# Side-chain chemistry at an antibody interface with a thioredoxin-like protein

A surface made of loops and a stretch of helix, where small residues lie among larger hydrophobic ones, poses a chemical problem: a binder must cover nonpolar atoms without depriving nearby polar groups of hydrogen-bond partners. The site considered here belongs to a thioredoxin-like fold domain-containing protein from Gammaproteobacteria, and the binder is an antibody Fv.

Target sequence: MKKITVYGSGCAACHKLKKLVENLIKENNVTAEVQYSDNFAEMAKLGILSVPAIAIDGQVKSSGSIPKRDEILKWLI

Starting design: VH: EVQLVESGGGVVQPGRSLRLSCAASGFTSNDGLMHWVRQAPGKGLEWVAVILLDGSNKYYADSVKGRFTISRDNSKSTLYLQMNNLRAEDTAVYYCARVDFEDEGGTKSGLFLLQYWGQGTLVTVSS VL: QSVLTQPPSVSAAPGQKVTISCSGSSSNIGSQYVSWYQQLPGTAPKLLIYDNSKRPSGIPDRFSGSKSGTSATLGITGLQTGDEADYYCGTVDSSLNAGVFGGGTKLTVL

Backbone model:
Amino acid sequence: MKKITVYGSGCAACHKLKKLVENLIKENNVTAEVQYSDNFAEMAKLGILSVPAIAIDGQVKSSGSIPKRDEILKWLI
Amino acid sequence: EVQLVESGGGVVQPGRSLRLSCAASGFTSNDGLMHWVRQAPGKGLEWVAVILLDGSNKYYADSVKGRFTISRDNSKSTLYLQMNNLRAEDTAVYYCARVDFEDEGGTKSGLFLLQYWGQGTLVTVSS
Amino acid sequence: QSVLTQPPSVSAAPGQKVTISCSGSSSNIGSQYVSWYQQLPGTAPKLLIYDNSKRPSGIPDRFSGSKSGTSATLGITGLQTGDEADYYCGTVDSSLNAGVFGGGTKLTVL
Repeated sequence: MKKITVYGSGCAACHKLKKLVENLIKENNVTAEVQYSDNFAEMAKLGILSVPAIAIDGQVKSSGSIPKRDEILKWLI
Repeated sequence: EVQLVESGGGVVQPGRSLRLSCAASGFTSNDGLMHWVRQAPGKGLEWVAVILLDGSNKYYADSVKGRFTISRDNSKSTLYLQMNNLRAEDTAVYYCARVDFEDEGGTKSGLFLLQYWGQGTLVTVSS
Repeated sequence: QSVLTQPPSVSAAPGQKVTISCSGSSSNIGSQYVSWYQQLPGTAPKLLIYDNSKRPSGIPDRFSGSKSGTSATLGITGLQTGDEADYYCGTVDSSLNAGVFGGGTKLTVL
């Protein structure tokens, strides 16, 4: 089971990323747990400068923008 | 009591190099994010660089990218700024600044949060 | 010229209220936390507001911060002569991958 964390400040883009990930999981029957976090100390430990960001199983995949759908799918599958 | 003290400023000719240091004391951990911020005489604040916790992630302003290198030595609680190929436009007071995060329960402070500041060191680049 | 725009100056009488604006974009104020800094003449900057609206310990509640959309606002009520300073907004810009400050606002208390 993949553990996915979306990091955000509560901004619109941050919630859009979370929703996009949730939809992709459902559409592709991925076994995953999705969390939303605004813990900036944790972000600093991971090297994240800006939100929105996404980490999968503790590895940062993107920060500062919403990745393209195809890129997110590659990380999930 | 926490303290940040910058040093290494001076007068240099264009094209030369300087290395700035910022000694940190009184902090309970080496986990803080550290920044360099500069201010040209009579001008506003300009962010220069940040180094994240373990030193592996570094970000720079475009105006200094390729010329300046931020680094840290956690065993000495010291932040550095290596400034190469200096230009007249680099003349400024250079401040170091630090963010301290609390573990456990997480702080919701943004990464651009400059809690603690030194008093600055002056760099003058003139021919 | 900064990606964050502040008025160059504002003024008001002692006891009155002012606001200082900071205009940005979706890549900075619209998505990232904003902080404000006070710089008294001849001194290092000091953190005044963080996380858009929070005050550090020791900052009186007559200082306030807010943001809406891509703009942030610093409010100061009960102005005192000791409030004469330069005020800067700061945040991260995700398209620049950099910290950014506004150009600064000089507050004069008349």

All structures and outcomes described here are computational predictions, not measurements. The prefixes H: and L: mark the binder's heavy and light chains, unprefixed residues belong to the target, and numbering is sequential along each chain. Each round modifies the best design so far, called the reference, and its replacements are carried forward only where stated.

Round 1. Think of H:p.Gly106Ser + H:p.Ser109Glu as a downgrade to predicted binding. In CDR-H3, position 106 makes no stable target contact as either residue, while position 109 only grazes Phe40 before and after. The contacts do not explain the loss, although altered loop flexibility or the added charge may contribute.

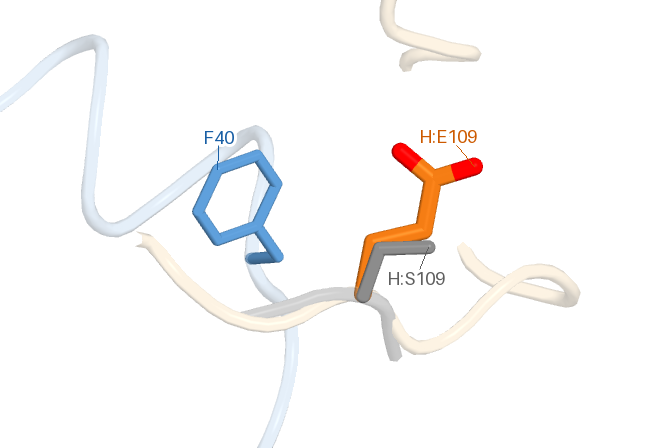
H:p.Ser109Glu is shown beside Phe40, with the old side chain gray, the new one orange and the target blue. In every panel, a dashed line is a polar contact in that particular model; the text goes by what most predictions agree on, which may be fewer bonds.

Round 2. With L:p.Gln32Gly + L:p.Ala98Val, the binder is predicted to bind far more weakly than the reference. L:Gln32 in CDR-L1 rests against Ser50 and hydrogen-bonds to the Val51 backbone, whereas L:Ala98 in CDR-L3 hardly reaches Leu49. The variant cannot be placed reliably. Glycine has no side chain to reproduce the glutamine's contacts, a plausible cause that cannot be separated from the valine's effect.

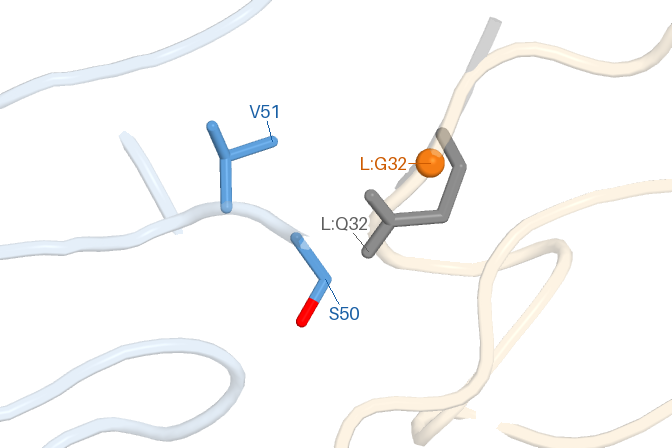
L:p.Gln32Gly is shown with Ser50 and Val51.

Round 3. Following H:p.Asn57Ser + L:p.Tyr33Phe, the binder is expected to bind much more strongly. H:Ser57 in CDR-H2 still meets Gly47, and L:Phe33 in CDR-L1 still covers Ser9 and Phe40. The gains lie elsewhere: H:Leu52 reaches Ile48, and H:Leu53 and H:Asp54 form backbone-to-backbone hydrogen bonds with Ala44. The smaller serine may let CDR-H2 settle closer, and losing the tyrosine hydroxyl may suit nonpolar Phe40, but neither effect is isolated. This variant becomes the reference.

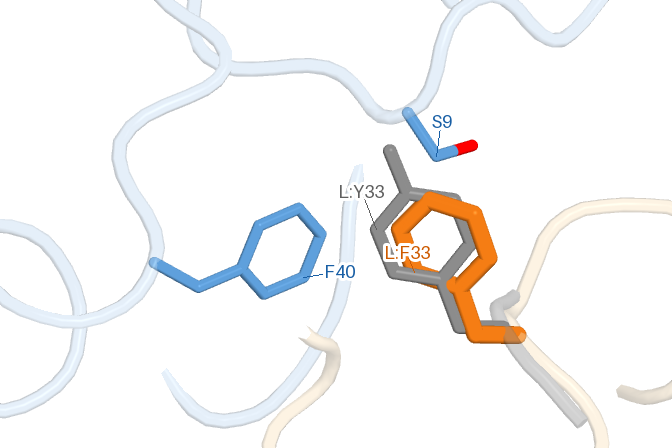
L:p.Tyr33Phe is shown with Ser9 and Phe40.

Round 4. The modelled interaction of the H:p.Tyr59Arg + L:p.Phe33Leu variant loses much of its strength against the reference. H:Tyr59 in CDR-H2 hydrogen-bonds to the Gly47 backbone and lies against Leu49, while L:Phe33 covers Ser9 and Phe40. No dependable pose emerges after replacement, perhaps because arginine and leucine substitute poorly for these flat aromatic surfaces.

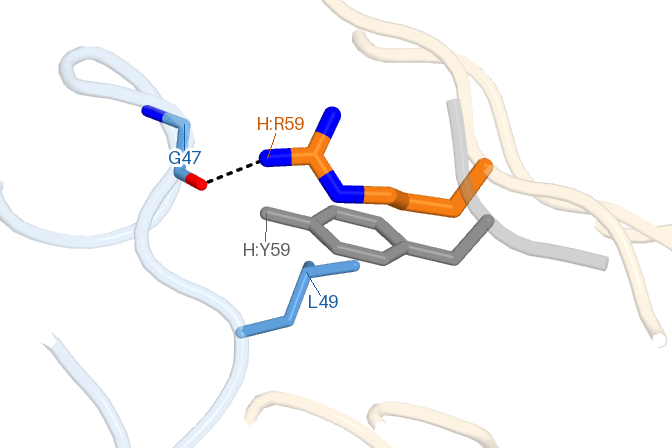
H:p.Tyr59Arg is shown with Gly47 and Leu49.

Round 5. Following H:p.Tyr59Met + H:p.Ser109Gly, predicted binding is greatly reduced. Methionine retains the packing against Leu49 but cannot donate the hydrogen bond to Gly47, and H:Gly109 gives up a marginal contact with Phe40. H:Leu52 also leaves Gly47 and Ile48, and H:Leu53 loses its bond to Ala44, suggesting that the tyrosine helps to position CDR-H2.

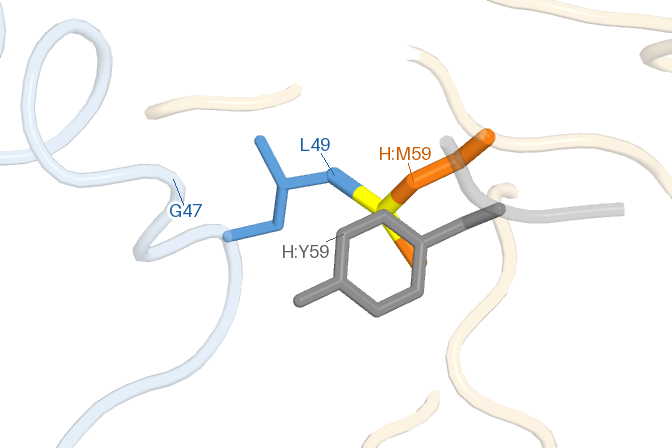
H:p.Tyr59Met is shown with Gly47 and Leu49.

Round 6. Think of H:p.Asp54Tyr + H:p.Ser109Ala as a large downgrade to computed binding. In CDR-H2, the backbone hydrogen bond between H:Asp54 and Ala44 gives way to tyrosine packing against Lys45. H:Ala109 skims Phe40 as serine does. The new aromatic contact may be poor compensation for close backbone pairing.

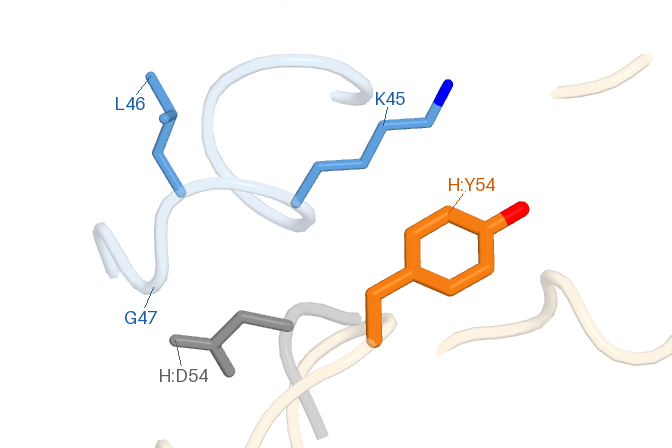
H:p.Asp54Tyr is shown with Lys45, Leu46 and Gly47.

Round 7. With H:p.Leu52Phe + H:p.Leu53Tyr, the binder is predicted to bind far more weakly than the reference. H:Phe52 keeps Gly47, Ile48 and Leu49 and adds Ala44, which H:Leu33 also reaches. However, H:Tyr53 loses the leucine's hold on Ala44 and Lys45, H:Asp54 loses its backbone bond, and H:Ser57 leaves Gly47. The added bulk appears to displace CDR-H2 from the helix.

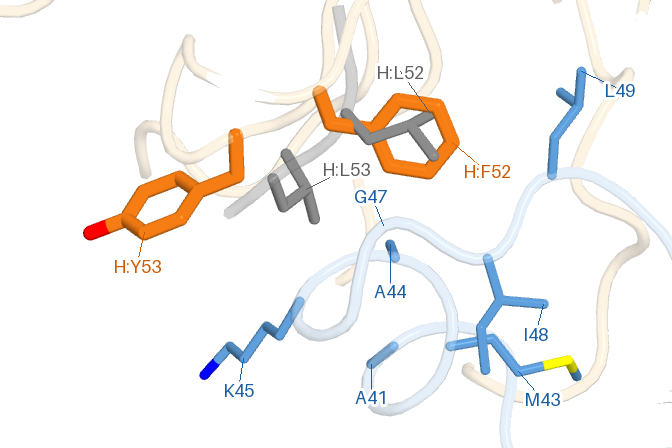
H:p.Leu52Phe + H:p.Leu53Tyr is shown with Ala44, Lys45, Gly47, Ile48 and Leu49.

Round 8. Following H:p.Leu53Trp + H:p.Gly110Glu, the binder is expected to bind much more weakly. H:Leu53 fits against Ala44 and Lys45 and pairs with the Ala44 backbone, while H:Gly110 in CDR-H3 just brushes Phe40. The variant's placement is uncertain. Either a bulky indole at the helix or a carboxylate near Phe40 could be responsible.

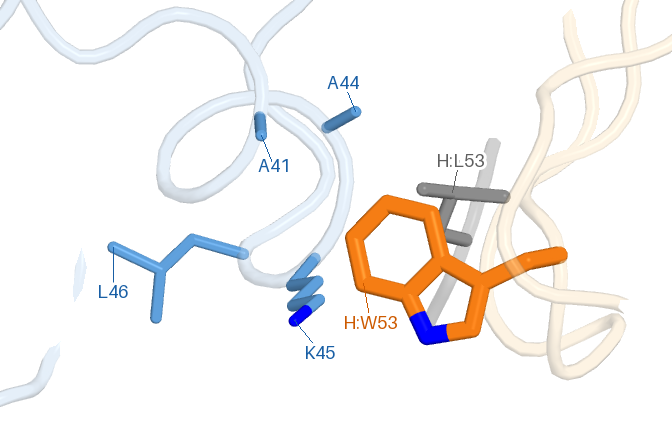
H:p.Leu53Trp is overlaid on the reference pose near Ala44 and Lys45.

Round 9. The modelled interaction of the H:p.Thr107Asn + L:p.Ser31Val variant falls far below the reference in strength. H:Thr107 in CDR-H3 contacts Ala41 and makes backbone hydrogen bonds with Phe40 and Ala41, whereas asparagine merely grazes Asn39. L:Val31 in CDR-L1 preserves the backbone bond to Ser9 and the contact with Cys11. H:Leu52 exchanges Ile48 for Ala44, and CDR-H2 loses its backbone pairing with Ala44, so the disturbance seems to spread between loops.

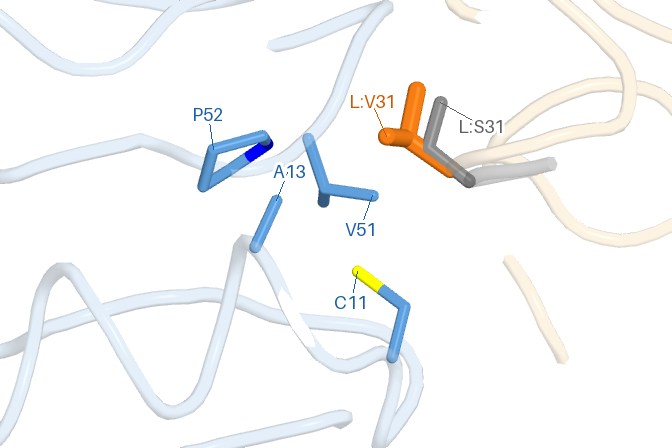
L:p.Ser31Val is shown with Cys11, Ala13, Val51 and Pro52.

Round 10. Following H:p.Phe101Met + H:p.Thr107Phe, predicted binding is sharply reduced. The ring of H:Phe101 in CDR-H3 spans Phe40, Ala41 and Ala44, but the narrower methionine reaches only Ala41. H:Phe107 retains neither the threonine's packing nor its backbone bonds. Both replacements uncover the helix, which probably accounts for the decline.

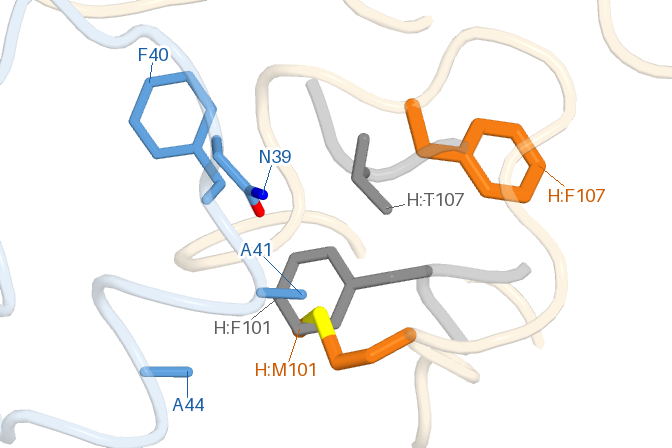
H:p.Phe101Met + H:p.Thr107Phe is shown with Asn39, Phe40, Ala41 and Ala44.

Round 11. Think of H:p.Ser109Pro + H:p.Leu111Asn as an upgrade to predicted binding. H:Leu111 in CDR-H3 lies against Phe40, Ala44 and Leu49; asparagine keeps the Phe40 contact and hydrogen-bonds to the Leu49 backbone. H:Pro109, like serine, only skims Phe40. H:Leu33 gains contact with Phe40 as L:Phe33 loses it, H:Thr107 loses its bond to Phe40, and H:Lys108 stops packing against Asp38. Satisfying a target backbone group, perhaps aided by a stiffer loop, may outweigh these losses. Both replacements enter the reference.

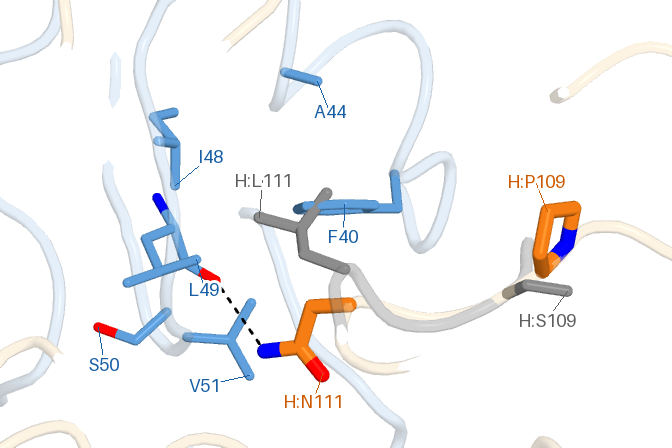
H:p.Ser109Pro + H:p.Leu111Asn is shown with Phe40, Ala44 and Leu49.

Round 12. With H:p.Leu53Phe + L:p.Ser94Gly, the binder is predicted to bind more weakly than the reference. H:Phe53 retains Lys45 but loses Ala44, H:Asp54 loses its backbone bond, and H:Leu52 leaves Ile48 and Leu49. In CDR-L3, glycine forfeits the serine's hydrogen bond to Gly64 and only brushes that residue and Ser50. A new bond from L:Asn97 to Ser50 apparently fails to compensate.

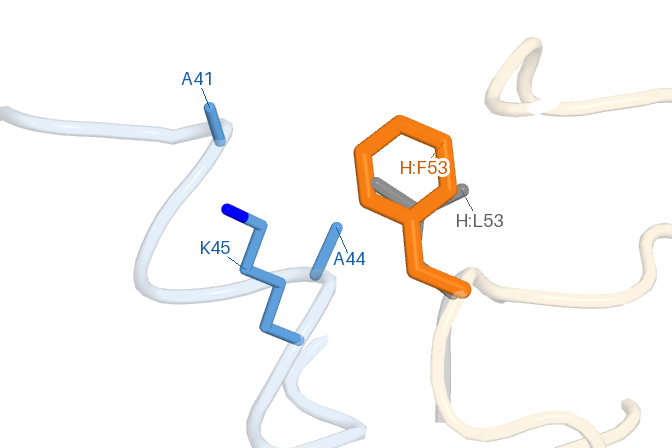
H:p.Leu53Phe is shown with Ala41, Ala44 and Lys45.

Round 13. Following H:p.Tyr59Glu + L:p.Gln32Phe, the binder is expected to bind much more weakly. The original residues hydrogen-bond to the backbone at Gly47 and Val51, respectively, and cover Leu49 and Ser50. The variant has no trustworthy pose, but neither a carboxylate nor a phenyl ring can donate a hydrogen bond, so backbone groups may go unsatisfied.

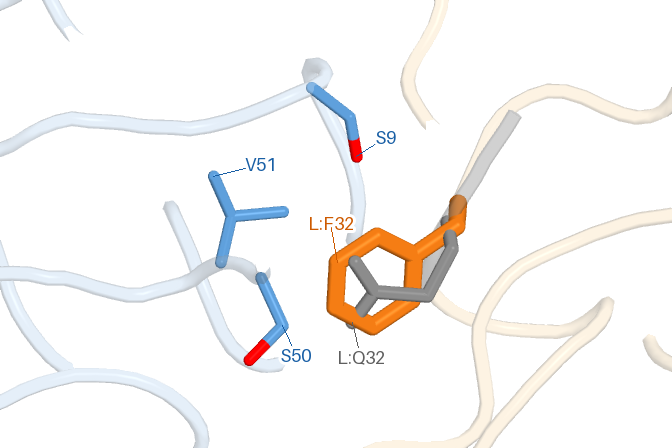
L:p.Gln32Phe is overlaid on the reference pose near Ser9, Ser50 and Val51.

Round 14. The computed interaction of the H:p.Val50Arg + L:p.Ser31Pro variant loses a great deal of strength against the reference. H:Val50 in CDR-H2 scarcely meets Leu49, while L:Ser31 bonds through its backbone to Ser9 and contacts Cys11. The new contacts cannot be assigned with confidence. Arginine may crowd a charge against Leu49, and proline may distort CDR-L1.

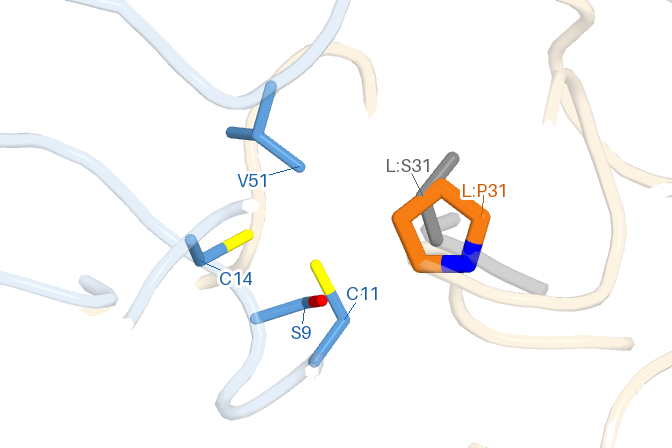
L:p.Ser31Pro is overlaid on the reference pose near Ser9, Cys11, Cys14 and Val51.

Round 15. Following H:p.Lys108Pro + H:p.Asn111Gly, predicted binding is greatly reduced. H:Lys108 only grazes Asn39, whereas H:Asn111 engages Phe40 and the Leu49 backbone. No reliable arrangement is found for the variant. Removing the amide may be costly, and a proline next to H:Pro109 may also reshape CDR-H3.

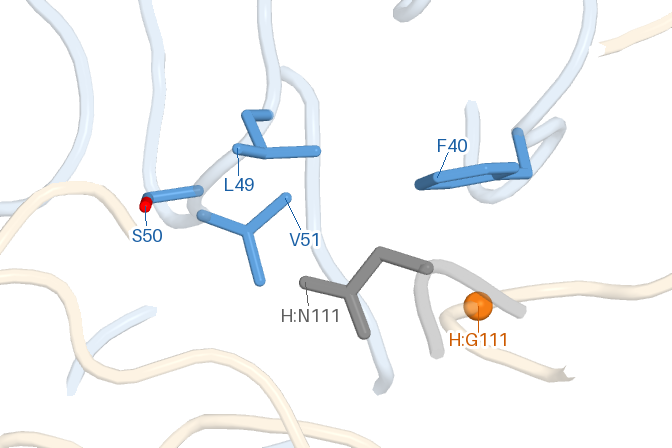
H:p.Asn111Gly is shown with Phe40, Leu49, Ser50 and Val51.

Round 16. Think of H:p.Leu53Arg + H:p.Gly110Ala as a large downgrade to modelled binding. The leucine sits against Ala44 and Lys45, and the glycine lies at the edge of Phe40; the variant's pose is unresolved. Arginine could be repelled by Lys45, while alanine could restrict a loop conformation available to glycine.

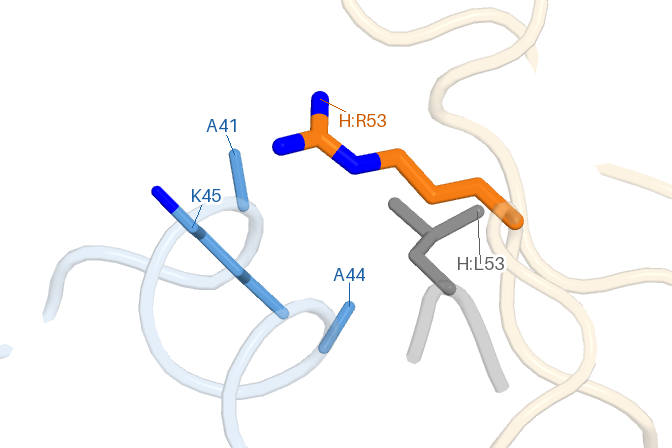
H:p.Leu53Arg is shown with Ala41, Ala44 and Lys45.

Round 17. With H:p.Leu53Phe + L:p.Gln32Ile, the binder is predicted to bind far more weakly than the reference. The leucine's contacts with Ala44 and Lys45, and the glutamine's with Ser50 and Val51, give way to an uncertain pose. Round 12 carries the same phenylalanine with a milder loss, suggesting that isoleucine, whose side chain cannot hydrogen-bond to Val51, costs more here than L:p.Ser94Gly does.

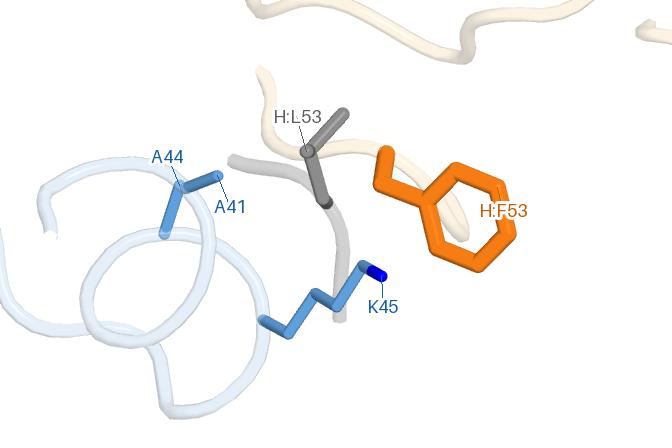
H:p.Leu53Phe is overlaid on the reference pose near Ala41, Ala44 and Lys45.

Round 18. Following H:p.Leu52Arg + H:p.Asn111Ala, the binder is expected to bind much more weakly. H:Leu52 covers Gly47, Ile48 and Leu49, and H:Asn111 meets Phe40 and the Leu49 backbone. The variant cannot be positioned dependably. Arginine would bring charge onto a nonpolar patch and alanine removes the bonding amide, so either may contribute.

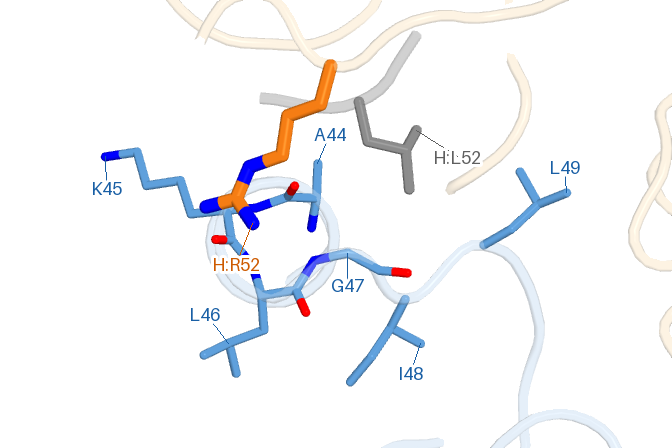
H:p.Leu52Arg is overlaid on the reference pose near Gly47, Ile48 and Leu49.

The best design overall is that of round 11, which carries H:p.Asn57Ser + H:p.Ser109Pro + H:p.Leu111Asn + L:p.Tyr33Phe. Its interface is modelled with confidence, and its predicted binding is far better than that of the starting design.

Final design: VH: EVQLVESGGGVVQPGRSLRLSCAASGFTSNDGLMHWVRQAPGKGLEWVAVILLDGSSKYYADSVKGRFTISRDNSKSTLYLQMNNLRAEDTAVYYCARVDFEDEGGTKPGNFLLQYWGQGTLVTVSS VL: QSVLTQPPSVSAAPGQKVTISCSGSSSNIGSQFVSWYQQLPGTAPKLLIYDNSKRPSGIPDRFSGSKSGTSATLGITGLQTGDEADYYCGTVDSSLNAGVFGGGTKLTVL

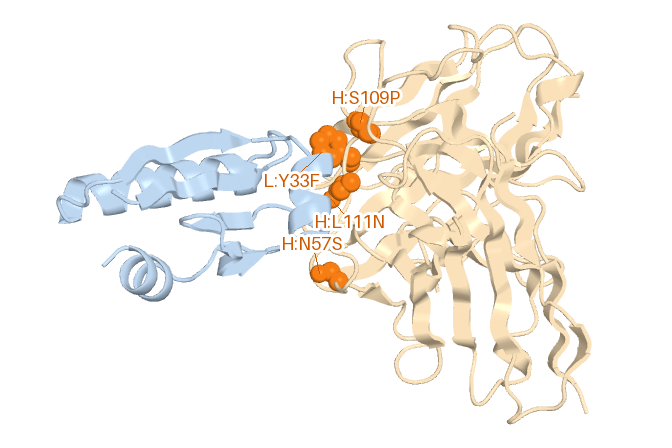
The final complex is shown with the target pale blue, the binder pale orange and side chains that differ from the start as orange spheres.

The predictions favor a binder that combines close packing with hydrogen bonds to the target backbone. In CDR-H2, this means aliphatic H:Leu52 and H:Leu53, a small H:Ser57, and backbone pairing of H:Leu53 and H:Asp54 with Ala44. Polar side chains at H:Tyr59, H:Asn111, L:Gln32 and L:Ser94 reach the backbone of Gly47, Leu49, Val51 and Gly64, respectively. Aromatic H:Phe101 and aliphatic H:Leu33 cover Phe40, L:Ser31 and L:Phe33 meet Ser9, and L:Val92 rests against Leu49 and Ser50.

The predictions disfavor aromatic or positively charged replacements for the CDR-H2 leucines, loss of the backbone-binding polar groups, and removal of the rings at H:Tyr59, H:Phe101 and L:Phe33. Because every round changes a pair of residues, each of these single-position preferences remains an inference.